Engineer: Which surface of the target does this antibody Fv cover? The target is a DUF2853 family protein.

Target sequence: MGKRDDLIAQYADDLRNKCGMEPDMALLEKVTKGCGPAIYNRDASTVAGSDTAELETIKKNFLMKKLGLADSESLMGGIQSVIETYGRSERNKYRAVVYYMLTKHFGKESVYG

Starting design: VH: QVQLQESGPGLVKPSETLSLTCTVSGFSISTRPLHWVRQAPGKGLEWLGVINFKGKTSYNTPFTSRLTISVDTSKNQFSLKLSSVTAADTAVYYCARFPTRDGGHWGQGTLVTVSS VL: EIVLTQSPDFQSVTPKEKVTITCRASQSVLSLLHWYQQKPDQSPKLLIKHASTLVSGIPSRFSGSGSGTDFTLTINSLEAEDAATYYCQQYYTDPATFGQGTKLEIK

Modelled complex:
Amino acid sequence: MGKRDDLIAQYADDLRNKCGMEPDMALLEKVTKGCGPAIYNRDASTVAGSDTAELETIKKNFLMKKLGLADSESLMGGIQSVIETYGRSERNKYRAVVYYMLTKHFGKESVYG
Amino acid sequence: QVQLQESGPGLVKPSETLSLTCTVSGFSISTRPLHWVRQAPGKGLEWLGVINFKGKTSYNTPFTSRLTISVDTSKNQFSLKLSSVTAADTAVYYCARFPTRDGGHWGQGTLVTVSS
Amino acid sequence: EIVLTQSPDFQSVTPKEKVTITCRASQSVLSLLHWYQQKPDQSPKLLIKHASTLVSGIPSRFSGSGSGTDFTLTINSLEAEDAATYYCQQYYTDPATFGQGTKLEIK
């Protein structure tokens, strides 16, 4: 029994029950692994949807650097779309779920093999 | 407090359509997926399908041609229709919310007998 | 489809004994596996969610363990009211599936 497996189960629950999506479990596992040890820290494992500095960090470090996307207005548009899908009032927006949805939104699943 | 209650005719003739409703109280019908599961007398549990809060459905493969799951948010109700029934469709039918961090809930079940 | 195989199918047990029921999945379901108790003419009652989390209101004599493909439900000191059929259930992917059930009877 692994702590990461328990977190992935919670992320799959959120995709189904809050985001209205059936998870691609293989991709979700890879995205979660790619988040590294931050998933075990309460603050680092969640995304504050109203924190503009955090959303800019997601754009630069995840969308541009990890996913290889060129800077454009569509990057922040995608982030806002994912936040809306999760629900703006949701207090526990898990980083792995946000990154999973962004990967699907921009068609960048191949980054994870 | 979450409550799920199945209702509908207890007897359905072969070849006709089985039609059930699941009435929900204690939560907004538009917040959580709702599943249908059945259990033939003396047998195990069989998942039929799910409808999520966006109205998207997924059906178990043997039922894809006969099963329709729908929602009426104005009545706080989910519906199940199973067409072309045979005696093999005799079962107790449950609506349920599957477990999350907040737990899961099952209705009482309603027996539907398919007989001439 | 993910097949869940429970063992044993049936067990006759003496009160206060420890009972172990297993569930084996045909592929990994991580910890997306749940345990239910069903008594005659009742709906299934959730006991354990996500492999090991005891549901509020369920007696502490019930516990669950496992991850991946091999899961165990344990009743540490069986009581007469625990006579029932027990099912494991996965919802790692559609379709959700259930084990065939384990019937416990009291000697």
């Amino acid at each position: 029994m692994g702590k990461r497996d328990d977190l992935i189960a919670q992320y799959a629950d959120d995709l189904r029950n809050k985001c209205g999506m059936e998870p691609d479990m293989a991709l979700l596992e890879k995205v979660t692994k790619g988040c590294g040890p931050a998933i075990y820290n309460r603050d680092a494992s969640t995304v504050a949807g109203s924190d503009t500095a955090e959303l800019e960090t997601i754009k630069k470090n995840f969308l541009m650097k990890k996913l290889g996307l060129a800077d454009s207005e569509s990057l922040m548009g995608g982030i806002q779309s994912v936040i809306e899908t999760y629900g703006r009032s949701e207090r526990n927006k898990y980083r792995a779920v946000v990154y999973y949805m962004l990967t699907k939104h921009f068609g960048k699943e191949s980054v994870y093999g | 407090q979450v409550q799920l209650q199945e209702s509908g005719p207890g007897l359905v003739k072969p070849s006709e359509t089985l039609s059930l409703t699941c009435t929900v109280s204690g939560f907004s019908i538009s917040t959580r997926p709702l599943h249908w599961v059945r259990q033939a007398p003396g047998k195990g549990l069989e998942w039929l399908g799910v409808i999520n809060f966006k109205g998207k459905t997924s059906y178990n493969t043997p039922f894809t041609s006969r099963l329709t799951i729908s929602v009426d948010t104005s009545k706080n109700q989910f519906s199940l229709k199973l067409s072309s029934v045979t005696a093999a469709d005799t079962a107790v039918y449950y609506c349920a919310r599957f477990p999350t961090r907040d737990g899961g809930h099952w209705g009482q079940g309603t027996l539907v007998t398919v007989s001439s | 489809e993910i097949v869940l195989t429970q063992s044993p199918d049936f067990q006759s047990v003496t009160p206060k004994e420890k009972v172990t029921i297993t569930c084996r999945a045909s592929q990994s379901v991580l910890s997306l596996l749940h345990w239910y108790q069903q008594k005659p003419d009742q709906s299934p009652k959730l006991l354990i969610k996500h492999a090991s989390t005891l549901v509020s209101g369920i007696p502490s004599r019930f516990s669950g363990s496992g991850s991946g493909t091999d899961f165990t439900l344990t009743i540490n000191s069986l009581e007469a009211e625990d006579a029932a059929t027990y099912y494991c259930q996965q919802y790692y992917t559609d379709p959700a599936t259930f084990g065939q059930g384990t019937k416990l009877e009291i000697k």

Analyst: It covers a largely helical stretch near the N-terminus and an adjoining loop, where charged and nonpolar side chains mix. Nothing here is measured: every structure and every effect on binding is a model's prediction. Numbering is sequential along each chain, not an antibody scheme. Binder residues are marked heavy or light, and all others are the target's.

Engineer: The first trial is P to N at heavy position 33, in CDR-H1, where proline rests against target N17. What happens to binding?

Analyst: It is predicted to go up, and this becomes the working design. Asparagine hydrogen-bonds to N17 and the backbone of R16. The gain may come from those bonds or simply from replacing a rigid proline.

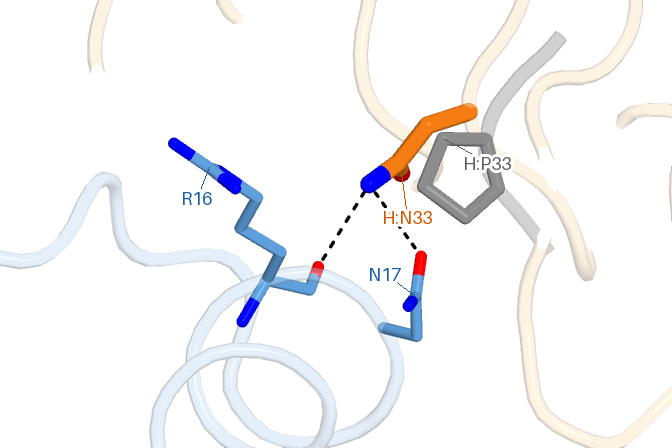
P to N at heavy position 33, with the old side chain gray, the new one orange, and target R16 and N17 blue. Throughout, dashed lines are the polar contacts of just the one model drawn; some don't hold up in repeat predictions, and the text doesn't count them.

Engineer: Light S31, in CDR-L1, hydrogen-bonds to target D6. What is the expected effect of S to I?

Analyst: It is expected to enhance binding, and the mutation is kept. Isoleucine lies against M1, D6 and A9, suggesting that nonpolar coverage is worth more here than serine's hydrogen bond.

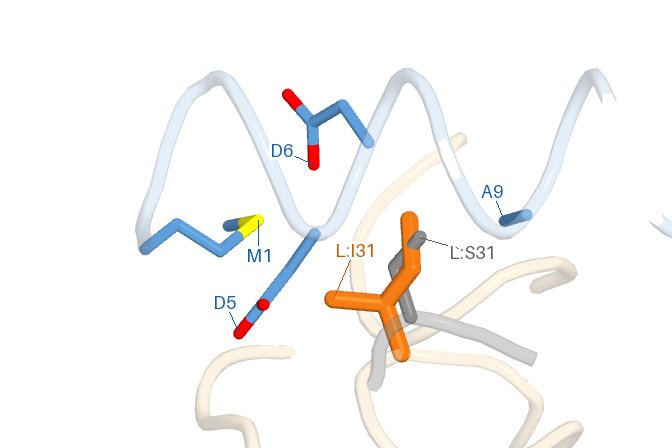
S to I at light position 31, with target M1, D5, D6 and A9.

Engineer: Take I to V at heavy position 29 with D to L at light position 94. The isoleucine has no lasting target contact, while the CDR-L3 aspartate sits against E22. Does the pair weaken or strengthen association?

Analyst: It strengthens the predicted association, and both mutations carry forward. Valine stays off the target, and leucine touches E22. Heavy R32 now meets N17, heavy N33 shifts its bonds to E22 and the M21 backbone, and heavy K54 loses its bond to the C19 backbone. Relieving repulsion between two acids is a plausible cause, though neither mutation is tested alone.

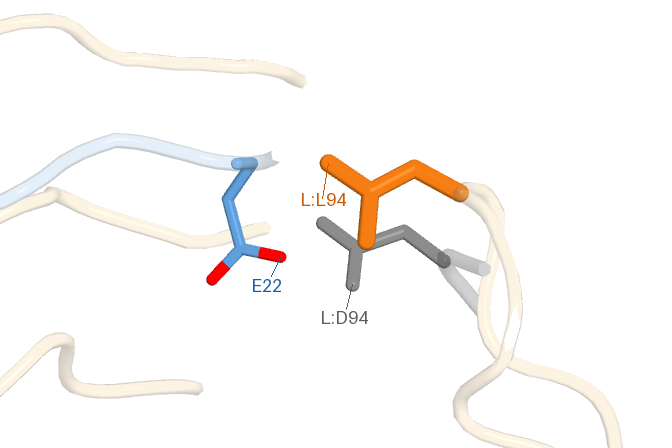
D to L at light position 94, with target E22.

Engineer: Classify F to W at heavy position 53 with L to N at light position 94. The CDR-H2 phenylalanine covers target N17 through G20, and the leucine touches E22.

Analyst: Affinity-reducing, as modelled, so the working design stands. Tryptophan reaches only G20, asparagine still touches E22, and heavy N33 loses its hydrogen bonds. The larger ring may fit poorly, but either mutation could be responsible.

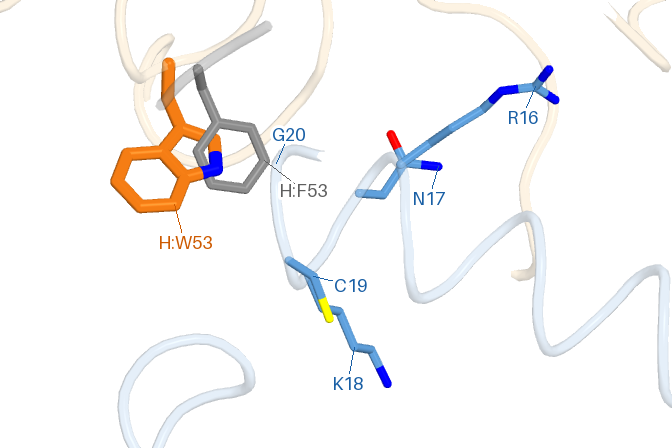
F to W at heavy position 53, with target R16 through G20.

Engineer: Could R to K at heavy position 32 with F to L at heavy position 53 give a tighter hold? Both old residues touch N17, and the phenylalanine also spans K18 through G20.

Analyst: No, the predicted hold stays similar, and neither is kept. Lysine loses steady contact, while leucine retains N17 and G20, which may be enough.

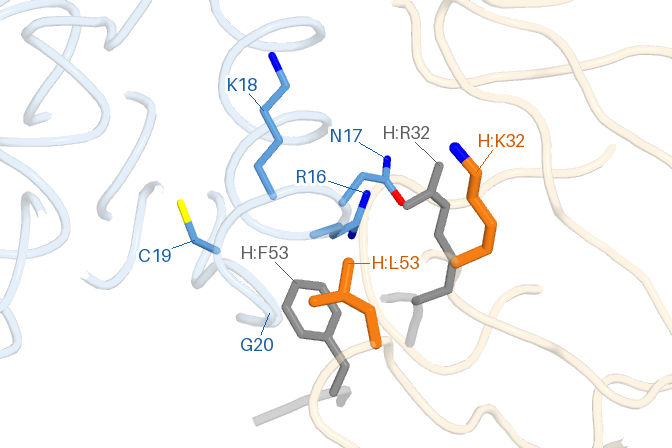
R to K at heavy position 32 and F to L at heavy position 53, with target R16 through G20.

Engineer: Light Y92, in CDR-L3, lies against M25, hydrogen-bonds to E29, and bonds to R16 through its own backbone. What happens to binding with Y to R?

Analyst: It is predicted to go down, so tyrosine stays. Arginine preserves the R16 and M25 contacts and forms a salt bridge with E29. That charge pair apparently cannot make up for losing a flat, rigid ring.

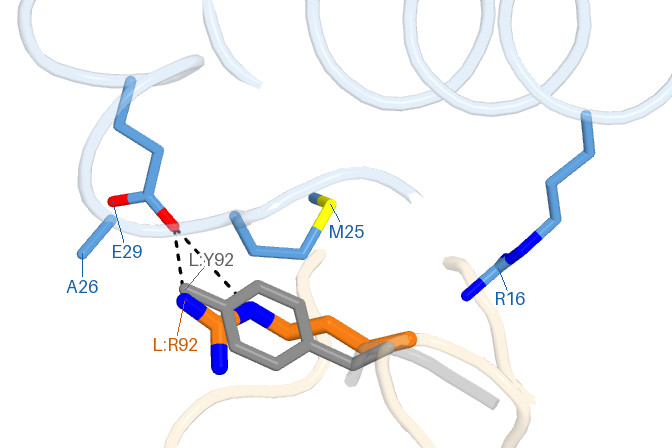
Y to R at light position 92, with target R16, M25, A26 and E29.

Engineer: What should I expect from S to L at heavy position 28 with T to G at heavy position 100? The serine has no stable target contact. The CDR-H3 threonine touches D13, R16 and N17, hydrogen-bonding to the last.

Analyst: Essentially no effect on binding is expected, and neither is adopted. Leucine finds no partner and glycine only grazes D13. The threonine's contacts seem dispensable, unless the two mutations offset each other.

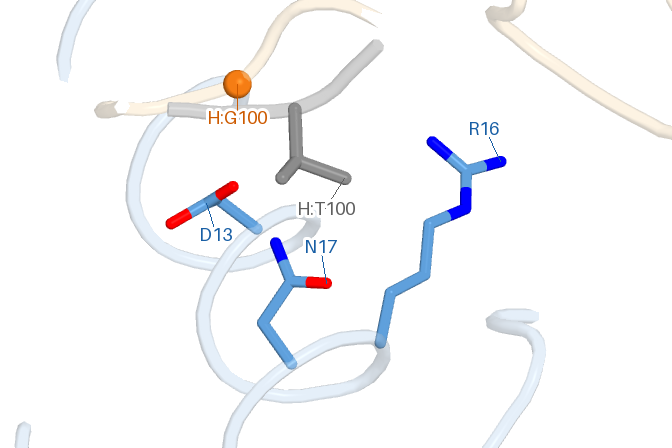
T to G at heavy position 100, with target D13, R16 and N17.

Engineer: Heavy R101 forms salt bridges with D13 and D14, bonds to the Q10 backbone, and sits near positively charged K18. Does R to E weaken or strengthen association?

Analyst: Neither, by prediction, and arginine remains. Glutamate makes no lasting target contact. Heavy N33 returns to R16 and N17, and heavy K54 regains its C19 bond, but those shifts recur with unrelated mutations. The contacts do not explain why losing both salt bridges costs so little.

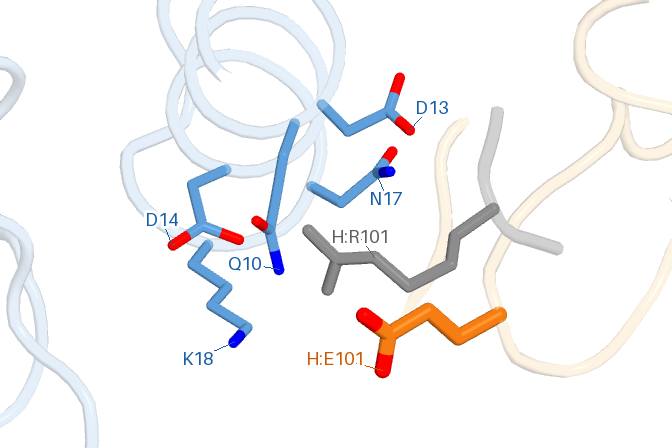
R to E at heavy position 101, with target Q10, D13, D14, N17 and K18.

Engineer: Classify Y to V at light position 92, where tyrosine meets R16, M25 and E29.

Analyst: It is computed to be affinity-reducing and is dropped. Valine keeps the backbone bond to R16 and still touches M25, but loses E29. A short, branched side chain probably covers this patch less well than a ring.

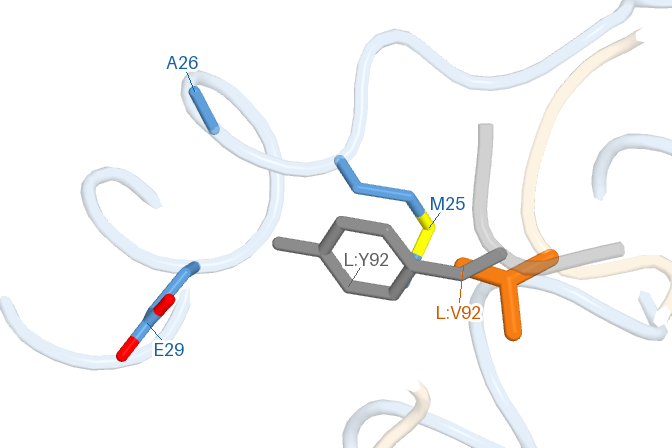
Y to V at light position 92, with target M25, A26 and E29.

Engineer: Heavy R32 leans on N17. Could R to A tighten the hold?

Analyst: No, the modelled hold stays similar, leaving the working design unchanged. Alanine gives up the N17 contact, which suggests that it contributes little.

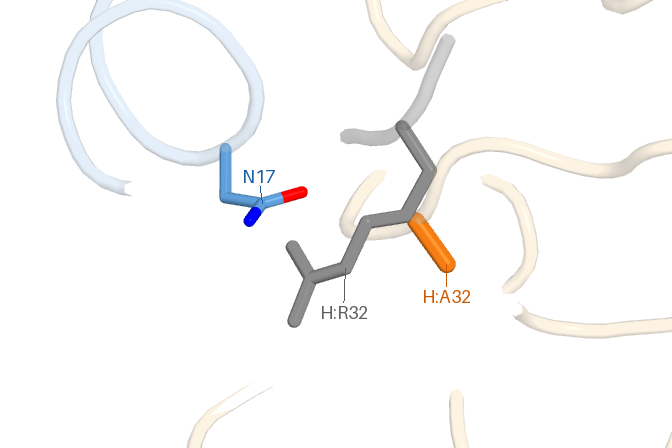
R to A at heavy position 32, with target N17.

Engineer: What happens to binding with V to L at heavy position 29, a CDR-H1 site with no steady target partner?

Analyst: It is predicted to stay put, and valine is retained. Leucine also stays off the target, so this conservative swap probably leaves the binding surface much the same.

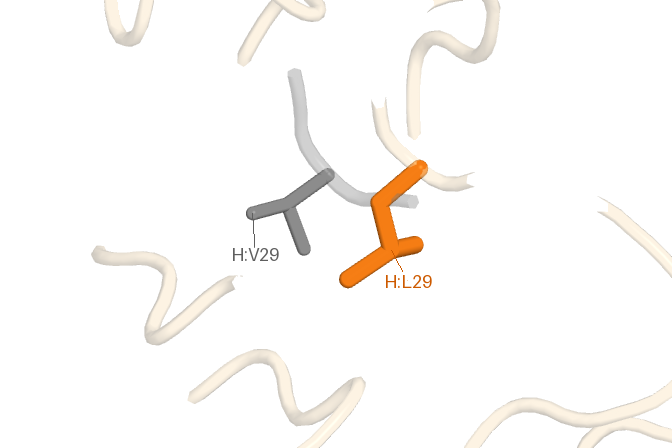
V to L at heavy position 29, with no target residue near enough to draw.

Engineer: In the working design, heavy N33 bonds to E22 and the M21 backbone. What is the expected effect of N to G?

Analyst: No appreciable effect is expected, and asparagine stays. Glycine loses both bonds and merely brushes N17. The earlier gain here may therefore owe more to removing proline than to adding hydrogen bonds.

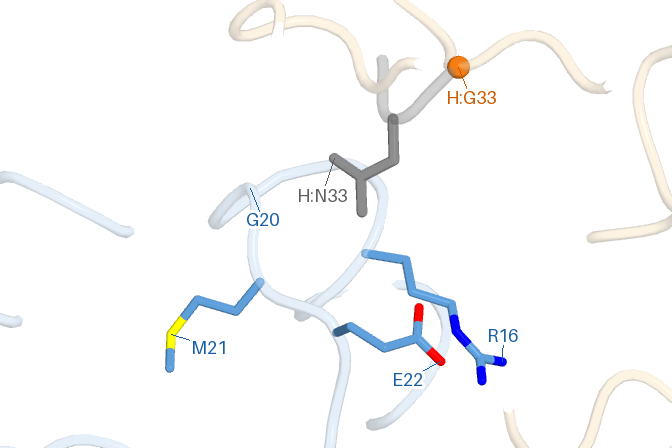
N to G at heavy position 33, with target R16, G20, M21 and E22.

Engineer: Light L32, in CDR-L1, rests on A9. Does L to W weaken or strengthen association?

Analyst: It greatly weakens the predicted association and is rejected. Tryptophan touches A12 as well as A9, so the contacts alone do not explain the loss. Its bulk may prevent the loop from seating well against the helix.

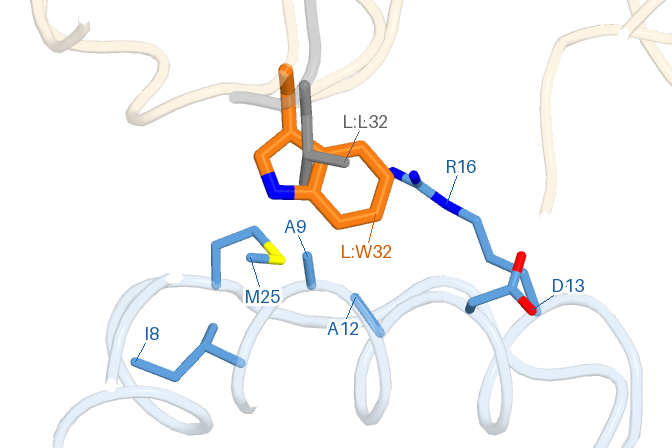
L to W at light position 32, with target I8, A9, A12, D13, R16 and M25.

Engineer: Classify T to S at heavy position 100 with Y to R at light position 91. The threonine meets D13, R16 and N17. The CDR-L3 tyrosine touches and hydrogen-bonds to both R16 and E22.

Analyst: Neutral for predicted affinity, so neither is carried forward. Serine only skims D13 and N17. Arginine keeps the backbone bond to R16, but loses E22 and brings positive charge near R16. That backbone bond may matter more than the side chain, though the pairing obscures individual effects.

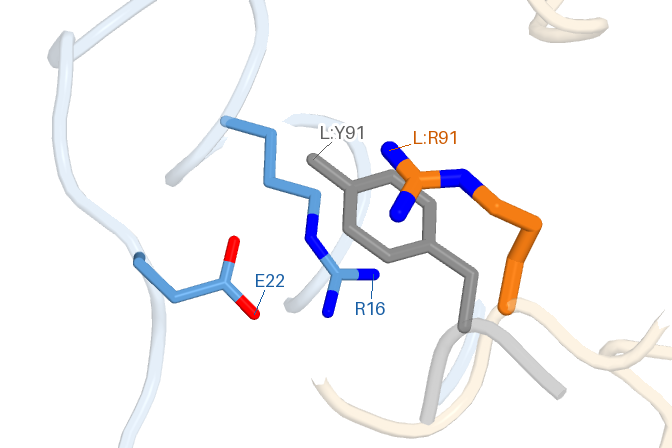
Y to R at light position 91, with target R16 and E22.

Engineer: Could Y to F at light position 92 give a tighter hold than tyrosine, with its contacts to R16, M25 and E29?

Analyst: No, the computed hold stays similar, and tyrosine remains. Phenylalanine keeps R16 and M25 but lacks the hydroxyl that bonds to E29. Since arginine and valine both fare worse, the aromatic ring appears to be what counts.

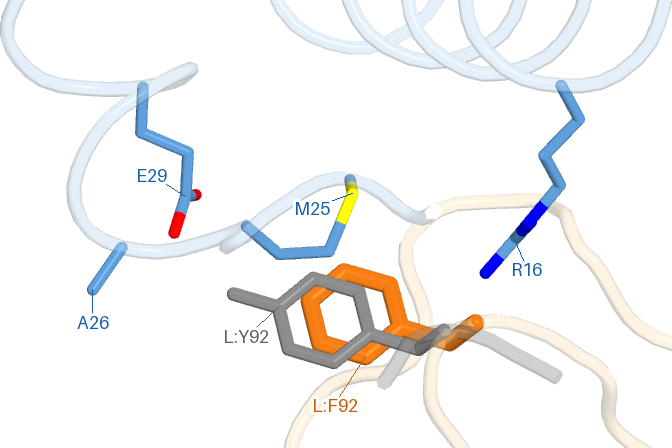
Y to F at light position 92, with target R16, M25, A26 and E29.

Engineer: Which design is best overall?

Analyst: The one combining P to N at heavy position 33, I to V at heavy position 29, S to I at light position 31, and D to L at light position 94. It is predicted to bind far better than the start, with a confidently modelled interface.

Final design: VH: QVQLQESGPGLVKPSETLSLTCTVSGFSVSTRNLHWVRQAPGKGLEWLGVINFKGKTSYNTPFTSRLTISVDTSKNQFSLKLSSVTAADTAVYYCARFPTRDGGHWGQGTLVTVSS VL: EIVLTQSPDFQSVTPKEKVTITCRASQSVLILLHWYQQKPDQSPKLLIKHASTLVSGIPSRFSGSGSGTDFTLTINSLEAEDAATYYCQQYYTLPATFGQGTKLEIK

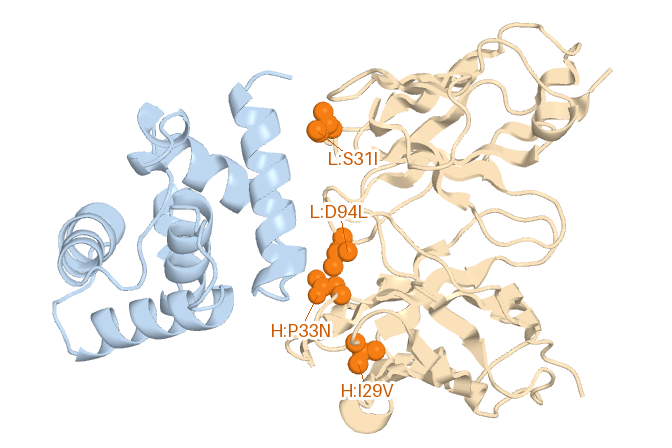
The whole final complex, with the target pale blue, the binder pale orange, and side chains that differ from the start as orange spheres.

Engineer: What does this target want from a binder?

Analyst: The clearest preferences lie in the light chain. The predictions favor an aromatic ring at light 92 against M25, and medium-sized nonpolar residues near A9: isoleucine at light 31 and leucine at light 32. Leucine also appears suitable at light 94 beside E22, though that evidence comes from paired mutations. The backbones of light 91 and 92 bond to R16 in every variant.

On the heavy side, the predictions favor asparagine or glycine over proline at 33, and accept phenylalanine or possibly leucine at 53, over N17 and G20. Heavy 32, 100 and 101 touch the target but tolerate the substitutions tried.

Above all, the predictions argue against tryptophan at light 32. They also disfavor arginine or valine at light 92 and, less certainly, an acid at light 94. Tryptophan at heavy 53 and asparagine at light 94 are disfavored as a pair.